Biochemist: The target is a glyoxalase from Actinomycetes, possibly one domain of it, and the site spans several strands and neighbouring loops.

Target sequence: MFKTVLTVVEDLAAAKAAWSAILGDPSTDSPYYVGWTDGDHEVGLTPVQDPADKGSVAYWHTSDIDAAMSGVVDAGGSRVKEPQDVGGGRLVAVVADPEGNRIGLIQDPA

Starting antibody Fv: VH: EVQLQQSGAELVRPGASVKLSCTASGFTFTSHWTHWVKQRPEQGLEWIGRIDPSDGSTRYAPKFQDKATITADTSSNTAYLQLSSLTSEDTAVYYCTRAAGFNLGILDYWGQGTTLTVSS VL: DIQMTQTTSSLSASLGDRVTISCRASQDIKILLNWYQQKPDGTVKLLIYYTSELQSGVPSRFSGSGSGTDYSLTISNLEQEDIATYFCQQGKGADLTFGGGTKVEIK

Predicted complex (target, then binder):
């Protein structure tokens, strides 16, 4: 199900200031990630490393990240970022629908 | 203020079972995994396992697979650690702790610990 | 599973000393390494995450460094309140593991 919105930005300090005006002080504040918890969800900012990653992506849980990615491709979408280990056994990936709208995927370890 | 409030000390006999509790406040319980950690007297920290309160899924360190059962009650924001077939090796302080939101390997807030004494 | 080793189980230092605590992982943990402080009363707090990032409220005299399999925690100017046991913990795997701890005492 829906988990978080991650926004990849060129200027982390400027984005942090803008989001803090809405959300207040972040609960996580580092050079690599700034995060707020809002109810059952999280809003995160991270600095851009690959310009293709810039922008906001909503992340959804899946029990099988490869199957979910393949299903999107079969429906006419594409693979944008392959699964990457982000800590604690969590995998994250990004696909796109046929119009290029990004869909983030999270697979947590069993 | 993020808090994890643990149940009080327990004195139990070998062979019994015990259920320890950890009540969350100041954050959304279902958005953070709850972990349990064991510390025997004068020893280090051992990871027991964790639960995702949003769906009840669990994972255990192999050593604790047949010893521990972790559950959660989202209506009371409480995680539980049940320990079975108690022996003197289970005498320890047990901590609950939560994972940071997006990174599941960071344990950012800890309960005060619950002392379990197994005495024959 | 990933084993974490703190070779030094205890050390003694004077107030004001620079203290360094080492931690080694059995495999590359890609900077996914955290440090915890356990006070004598049993209170446990996160000090450092991602090898070098200070948790909110942690004094700047604490710092961390390392990569691959070798990591360290440094207290630049030891204070009375820093008397505690320090644990490293790898956060890369689905199964978390801790080092054996290093107890810091006043000489």

Structural biologist: Numbering is sequential along each chain. All structures and effects of substitutions are inferred from computer predictions, not measured.

Biochemist: Heavy-chain S31 grazes target G39, and heavy-chain R59 hydrogen-bonds to target A110's backbone. Does S31T+R59K strengthen, weaken or preserve binding?

Structural biologist: Preserves it, by this estimate. T31 packs against target D40 and H41, while K59 loses the hydrogen bond. These may offset each other.

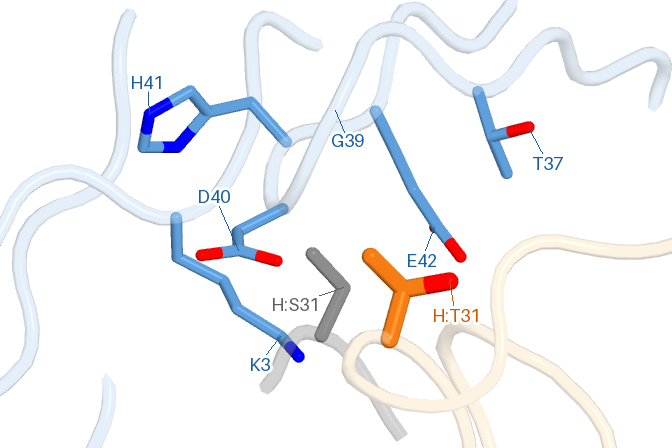
Heavy-chain S31T near target G39, D40 and H41, with the old side chain gray, the new orange and target residues blue. Throughout, dashed lines are the polar contacts of just the one model drawn; a bond that most other predictions lack is treated as absent in the text.

Biochemist: Light-chain E53 has no steady contact. Light-chain K92 salt-bridges target D85 and bonds backbone to backbone with target G88 and G89. With E53D+K92F, do we lose affinity?

Structural biologist: Yes, predicted affinity falls, and no reliable pose emerges. Phenylalanine cannot pair with an aspartate, but either substitution could be responsible.

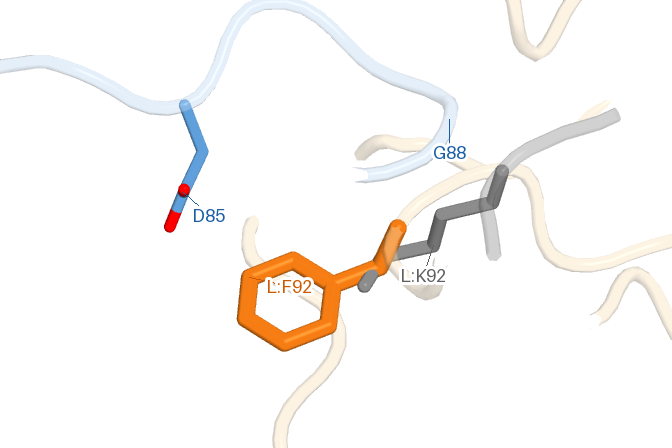
Light-chain K92F with target D85 and G88.

Biochemist: Heavy-chain A100 has no steady contact. Is A100N tolerated?

Structural biologist: Yes, with predicted affinity about unchanged. N100 only brushes target T28 and Y32, probably too lightly to matter.

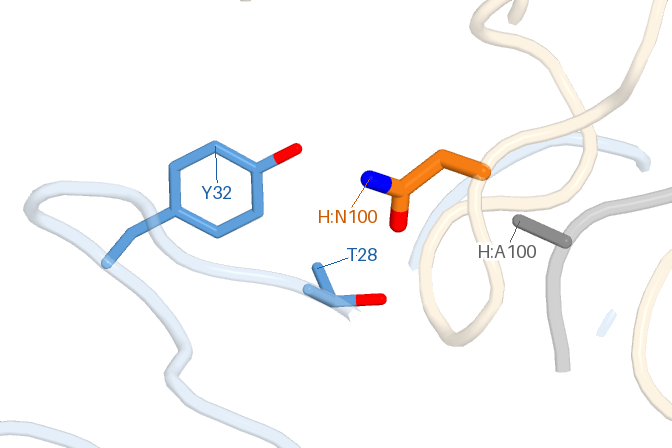
Heavy-chain A100N with target T28 and Y32.

Biochemist: Light-chain G91, in CDR-L3, bonds backbone to backbone with target G88. Your estimate for G91K?

Structural biologist: Much weaker predicted binding, with no dependable pose. A long, positive side chain may be hard to accommodate against this loop, which also carries target R90.

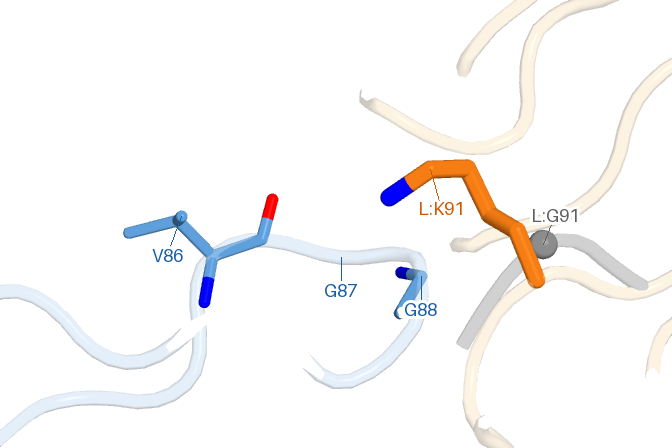
Light-chain G91K laid onto the incumbent's pose, with target V86, G87 and G88.

Biochemist: Light-chain K92 holds target D85, G88 and G89, and light-chain G93 skims those glycines. Does K92G+G93F cost affinity?

Structural biologist: Yes, expected affinity drops, and the pose is uncertain. Moving the flexible glycine and adding a ring might disturb the backbone pairing, though the effects are inseparable.

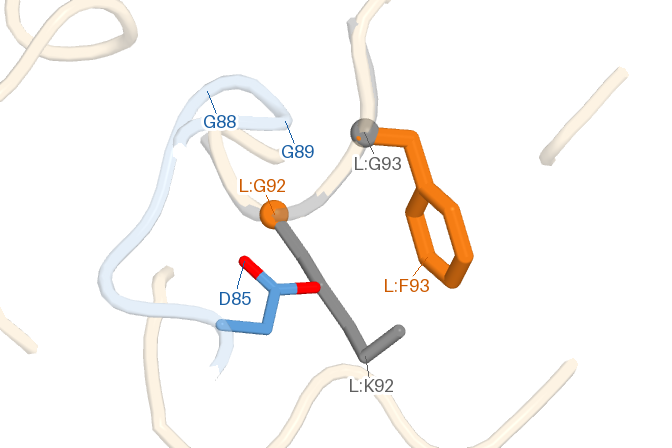
Light-chain K92G+G93F laid onto the incumbent's pose, with target D85, G88 and G89.

Biochemist: Back to heavy-chain S31, which grazes target G39. Is S31Q tolerated?

Structural biologist: Yes, modelled affinity holds. Glutamine reaches target G39 and D40, packing and hydrogen-bonding with both. Such bonds may merely replace those made with water.

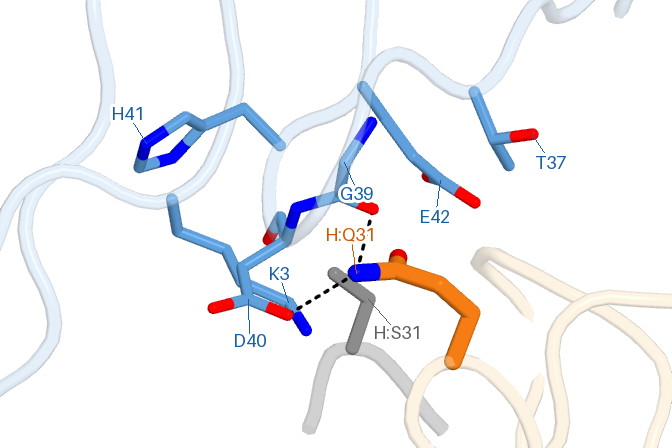
Heavy-chain S31Q with target G39 and D40.

Biochemist: What does light-chain G91Y do to binding, given glycine's backbone bond with target G88?

Structural biologist: Preserves it, by this estimate. Y91 keeps that bond and packs on target G87, though light-chain K92 lets go of target G89. Since a ring fits, lysine's problem was probably not size alone.

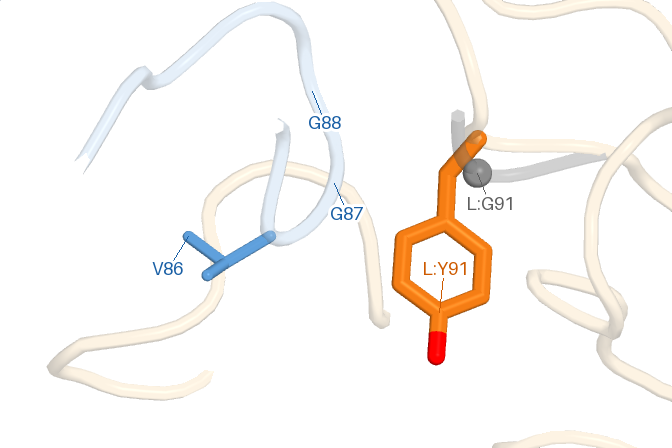
Light-chain G91Y, the old binder laid onto the new pose, with target V86, G87 and G88.

Biochemist: Heavy-chain F102 packs on target T4 and V92, its backbone bonding to target R90. Light-chain L32 brushes target V86 and G87. Do we lose affinity with F102M+L32P?

Structural biologist: No, predicted affinity is kept. M102 retains the backbone bond and packs on target I106, so another hydrophobe seems able to serve. P32 makes no steady contact, and light-chain K92's salt bridge disappears as backbone bonds form elsewhere.

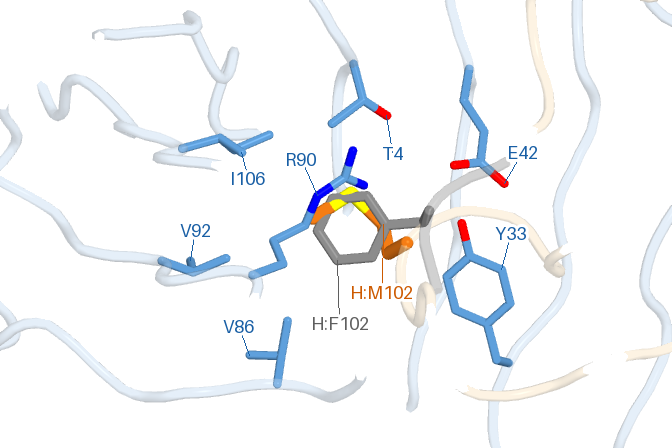
Heavy-chain F102M with target T4, R90, V92 and I106.

Biochemist: Heavy-chain L104 rests on target R90, and heavy-chain S31 grazes target G39. Is S31N+L104W tolerated?

Structural biologist: No, computed affinity is lost, and the pose is unresolved. Position 31 has accepted other polar residues, so I suspect tryptophan's bulk, without proof.

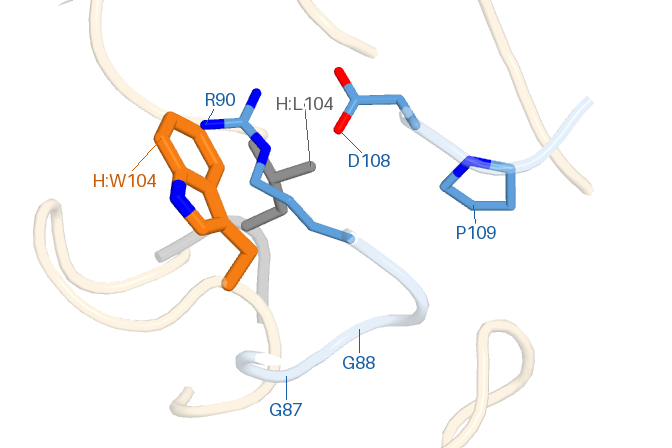
Heavy-chain L104W with target G87, G88 and R90.

Biochemist: Heavy-chain N103 barely reaches target V86 and G87, and light-chain L54 has no steady contact. Your estimate for N103F+L54F?

Structural biologist: Binding strengthens, by this estimate, making this mutant the incumbent. F103 packs against target Y32 and Y33, while F54 just brushes target P31. Light-chain Y50 gains a bond to target V86's backbone. Aromatic packing is the likeliest reason, though neither substitution is isolated.

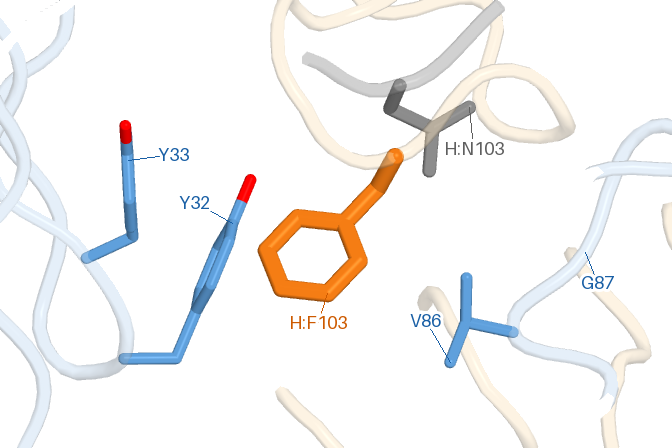
Heavy-chain N103F with target Y32, Y33 and V86.

Biochemist: Light-chain L32 now packs on target V86, and light-chain Y49, a framework residue, on target Y32. Does L32M+Y49R cost affinity?

Structural biologist: No, expected affinity is kept. M32 covers target V86 and G87, while R49 only skims target S30 and Y33. Heavy-chain F103 leaves target Y32, but new heavy-chain contacts elsewhere may compensate.

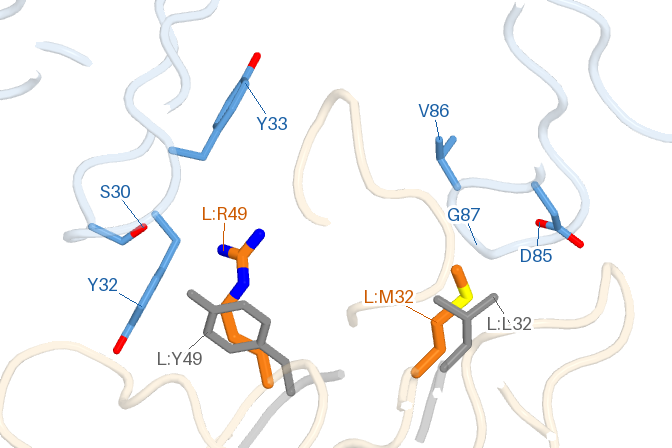
Light-chain L32M+Y49R with target S30, Y32, Y33, V86 and G87.

Biochemist: Heavy-chain A100 now brushes target Y32, where light-chain Y49 packs. Is A100N+Y49V tolerated?

Structural biologist: Yes, and predicted affinity even improves greatly, giving a new incumbent. N100 packs on target Y33. V49 still meets target Y32, which gains a hydrogen bond from light-chain Q55, and heavy-chain F103 now lies against target Y33 and V86. The smaller valine may let the tyrosines settle. A100N alone was neutral, but that was before N103F+L54F, so credit remains unassigned.

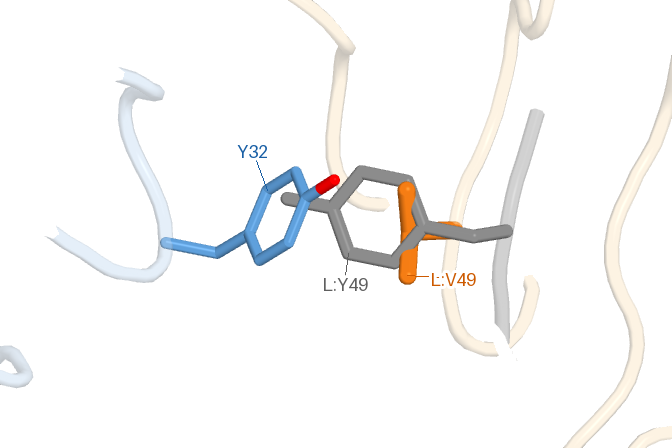
Light-chain Y49V with target Y32.

Biochemist: Heavy-chain D108 lightly touches target T28 and Y32, and light-chain K92 still holds target D85, G88 and G89. What does D108L+K92S do?

Structural biologist: Weakens binding, by this estimate. L108 packs on target S30, and S92 barely reaches target D85. Light-chain Q55 loses its bond to target Y32, as does light-chain S56 to target D29's backbone. Either region could explain it.

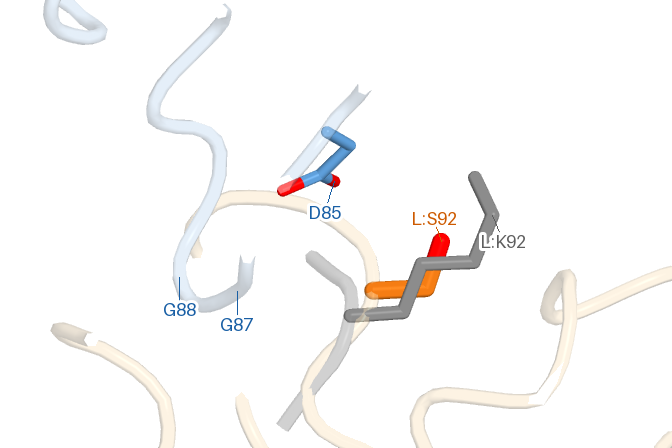
Light-chain K92S with target D85, G87 and G88.

Biochemist: Heavy-chain H32 skims target S27, T28 and T37. With H32D, do we lose affinity?

Structural biologist: Yes, predicted affinity falls sharply. Aspartate lands near target E42, where like charges probably repel, and the light-chain Q55 and S56 bonds are lost here too.

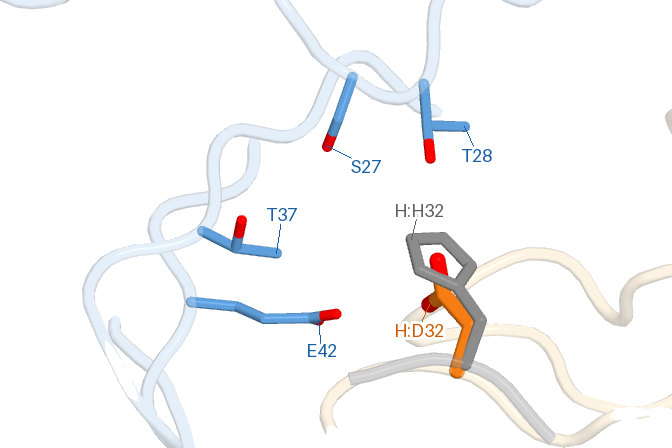
Heavy-chain H32D with target S27, T28, T37 and E42.

Biochemist: Light-chain G91 still pairs with target G88. Is G91T tolerated?

Structural biologist: Yes, with modelled affinity about unchanged. Threonine keeps the pairing and adds a side-chain bond to that backbone. Light-chain K92 loses its salt bridge and backbone bonds, while light-chain G93 bonds to target D85, so this loop seems to have alternative grips.

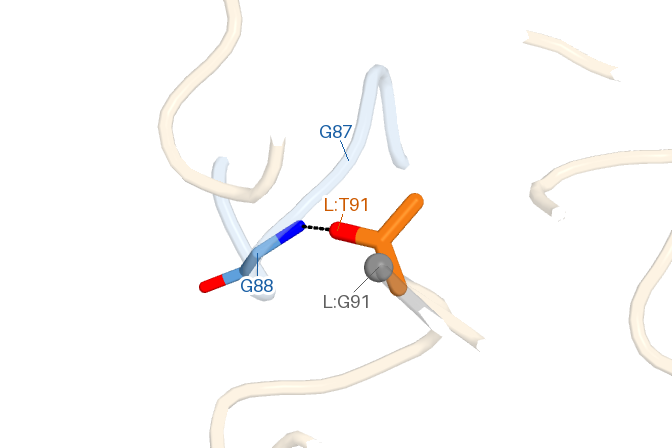
Light-chain G91T with target G87 and G88.

Biochemist: Heavy-chain F27 grazes target S27, and heavy-chain D108 grazes target T28 and Y32. Your estimate for F27Y+D108W?

Structural biologist: Binding weakens greatly, by this estimate. Y27 still only grazes target S27. W108 packs on target T28 and S30, but the light-chain Q55 and S56 bonds vanish. Both mutants with a hydrophobe here lose them, hinting at crowding, though neither isolates it.

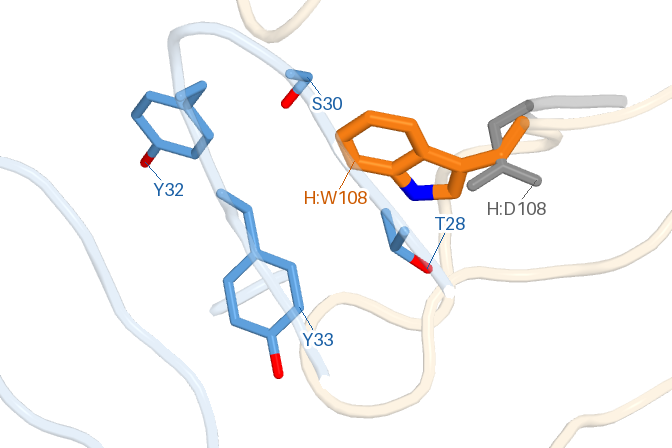
Heavy-chain D108W with target T28, S30, Y32 and Y33.

Biochemist: Heavy-chain F103 packs on target Y33 and V86, and heavy-chain L104 on target R90. Does F103S+L104I cost affinity?

Structural biologist: Yes, computed affinity falls steeply. I104 keeps target R90 and adds target G88, but S103 has no steady contact. Heavy-chain N100 loses target Y33, and light-chain Y50 its bond to target V86. The missing ring is the likelier cause.

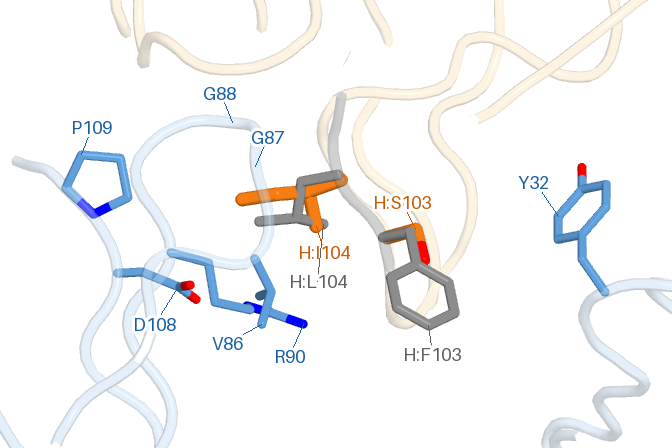
Heavy-chain F103S+L104I with target Y32, V86, G88 and R90.

Biochemist: Heavy-chain S31 now packs on target T37 and bonds to target G39's backbone. Is S31G tolerated?

Structural biologist: Yes, and predicted affinity even improves, so it becomes the incumbent. Glycine barely touches target T37, and light-chain L32 gains packing on target D85. The contacts don't really explain the gain; backbone freedom might.

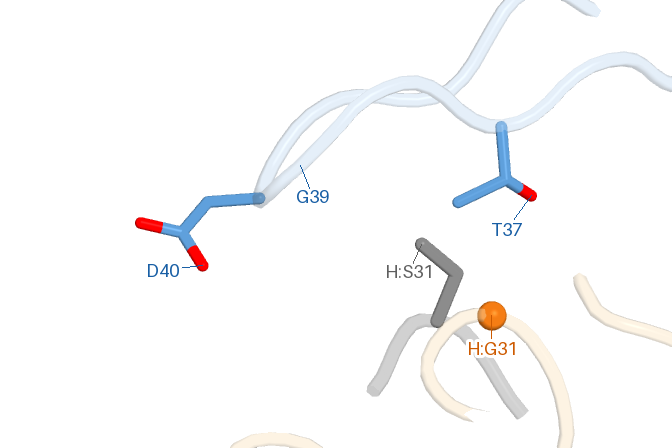
Heavy-chain S31G with target T37, G39 and D40.

Biochemist: Which design is best overall?

Structural biologist: That mutant, carrying heavy-chain S31G+A100N+N103F and light-chain Y49V+L54F. It is predicted to bind far better than the start, with a confidently modelled interface.

Final sequence: VH: EVQLQQSGAELVRPGASVKLSCTASGFTFTGHWTHWVKQRPEQGLEWIGRIDPSDGSTRYAPKFQDKATITADTSSNTAYLQLSSLTSEDTAVYYCTRANGFFLGILDYWGQGTTLTVSS VL: DIQMTQTTSSLSASLGDRVTISCRASQDIKILLNWYQQKPDGTVKLLIVYTSEFQSGVPSRFSGSGSGTDYSLTISNLEQEDIATYFCQQGKGADLTFGGGTKVEIK

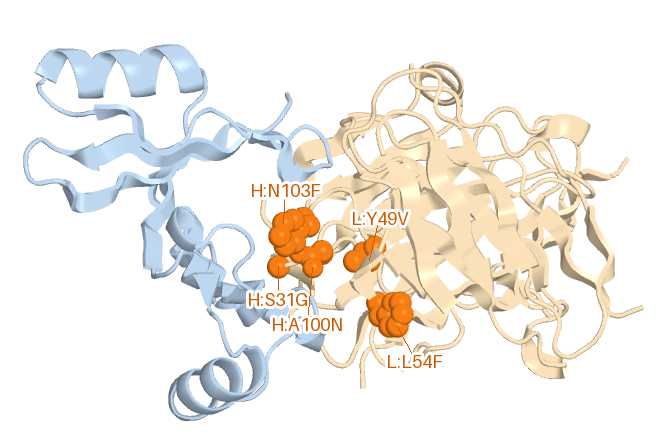
The final complex, target pale blue and binder pale orange, with side chains that differ from the start as orange spheres.

Biochemist: What does this target want from a binder?

Structural biologist: The predictions favor a largely hydrophobic CDR-H3. That means an aromatic ring at heavy-chain 103 against target Y33 and V86, with heavy-chain N100 alongside, a hydrophobe at heavy-chain 102 over target T4, L6 and Y33, and leucine at heavy-chain 104 on target R90. Around target Y32 and D29, they favor compact light-chain V49 and hydrogen bonds from light-chain Q55 and S56. CDR-L3 does well pairing backbones with target G88, with glycine, threonine or tyrosine at light-chain 91. Lysine is the safest choice at light-chain 92, although its salt bridge to target D85 can be traded for other contacts. At heavy-chain 31, glycine is favored over serine.

They disfavor aspartate at heavy-chain 32, near target E42, and lysine at light-chain 91. Less certainly, because these came in pairs, they disfavor serine at heavy-chain 103, tryptophan at heavy-chain 104 and large hydrophobes at heavy-chain 108.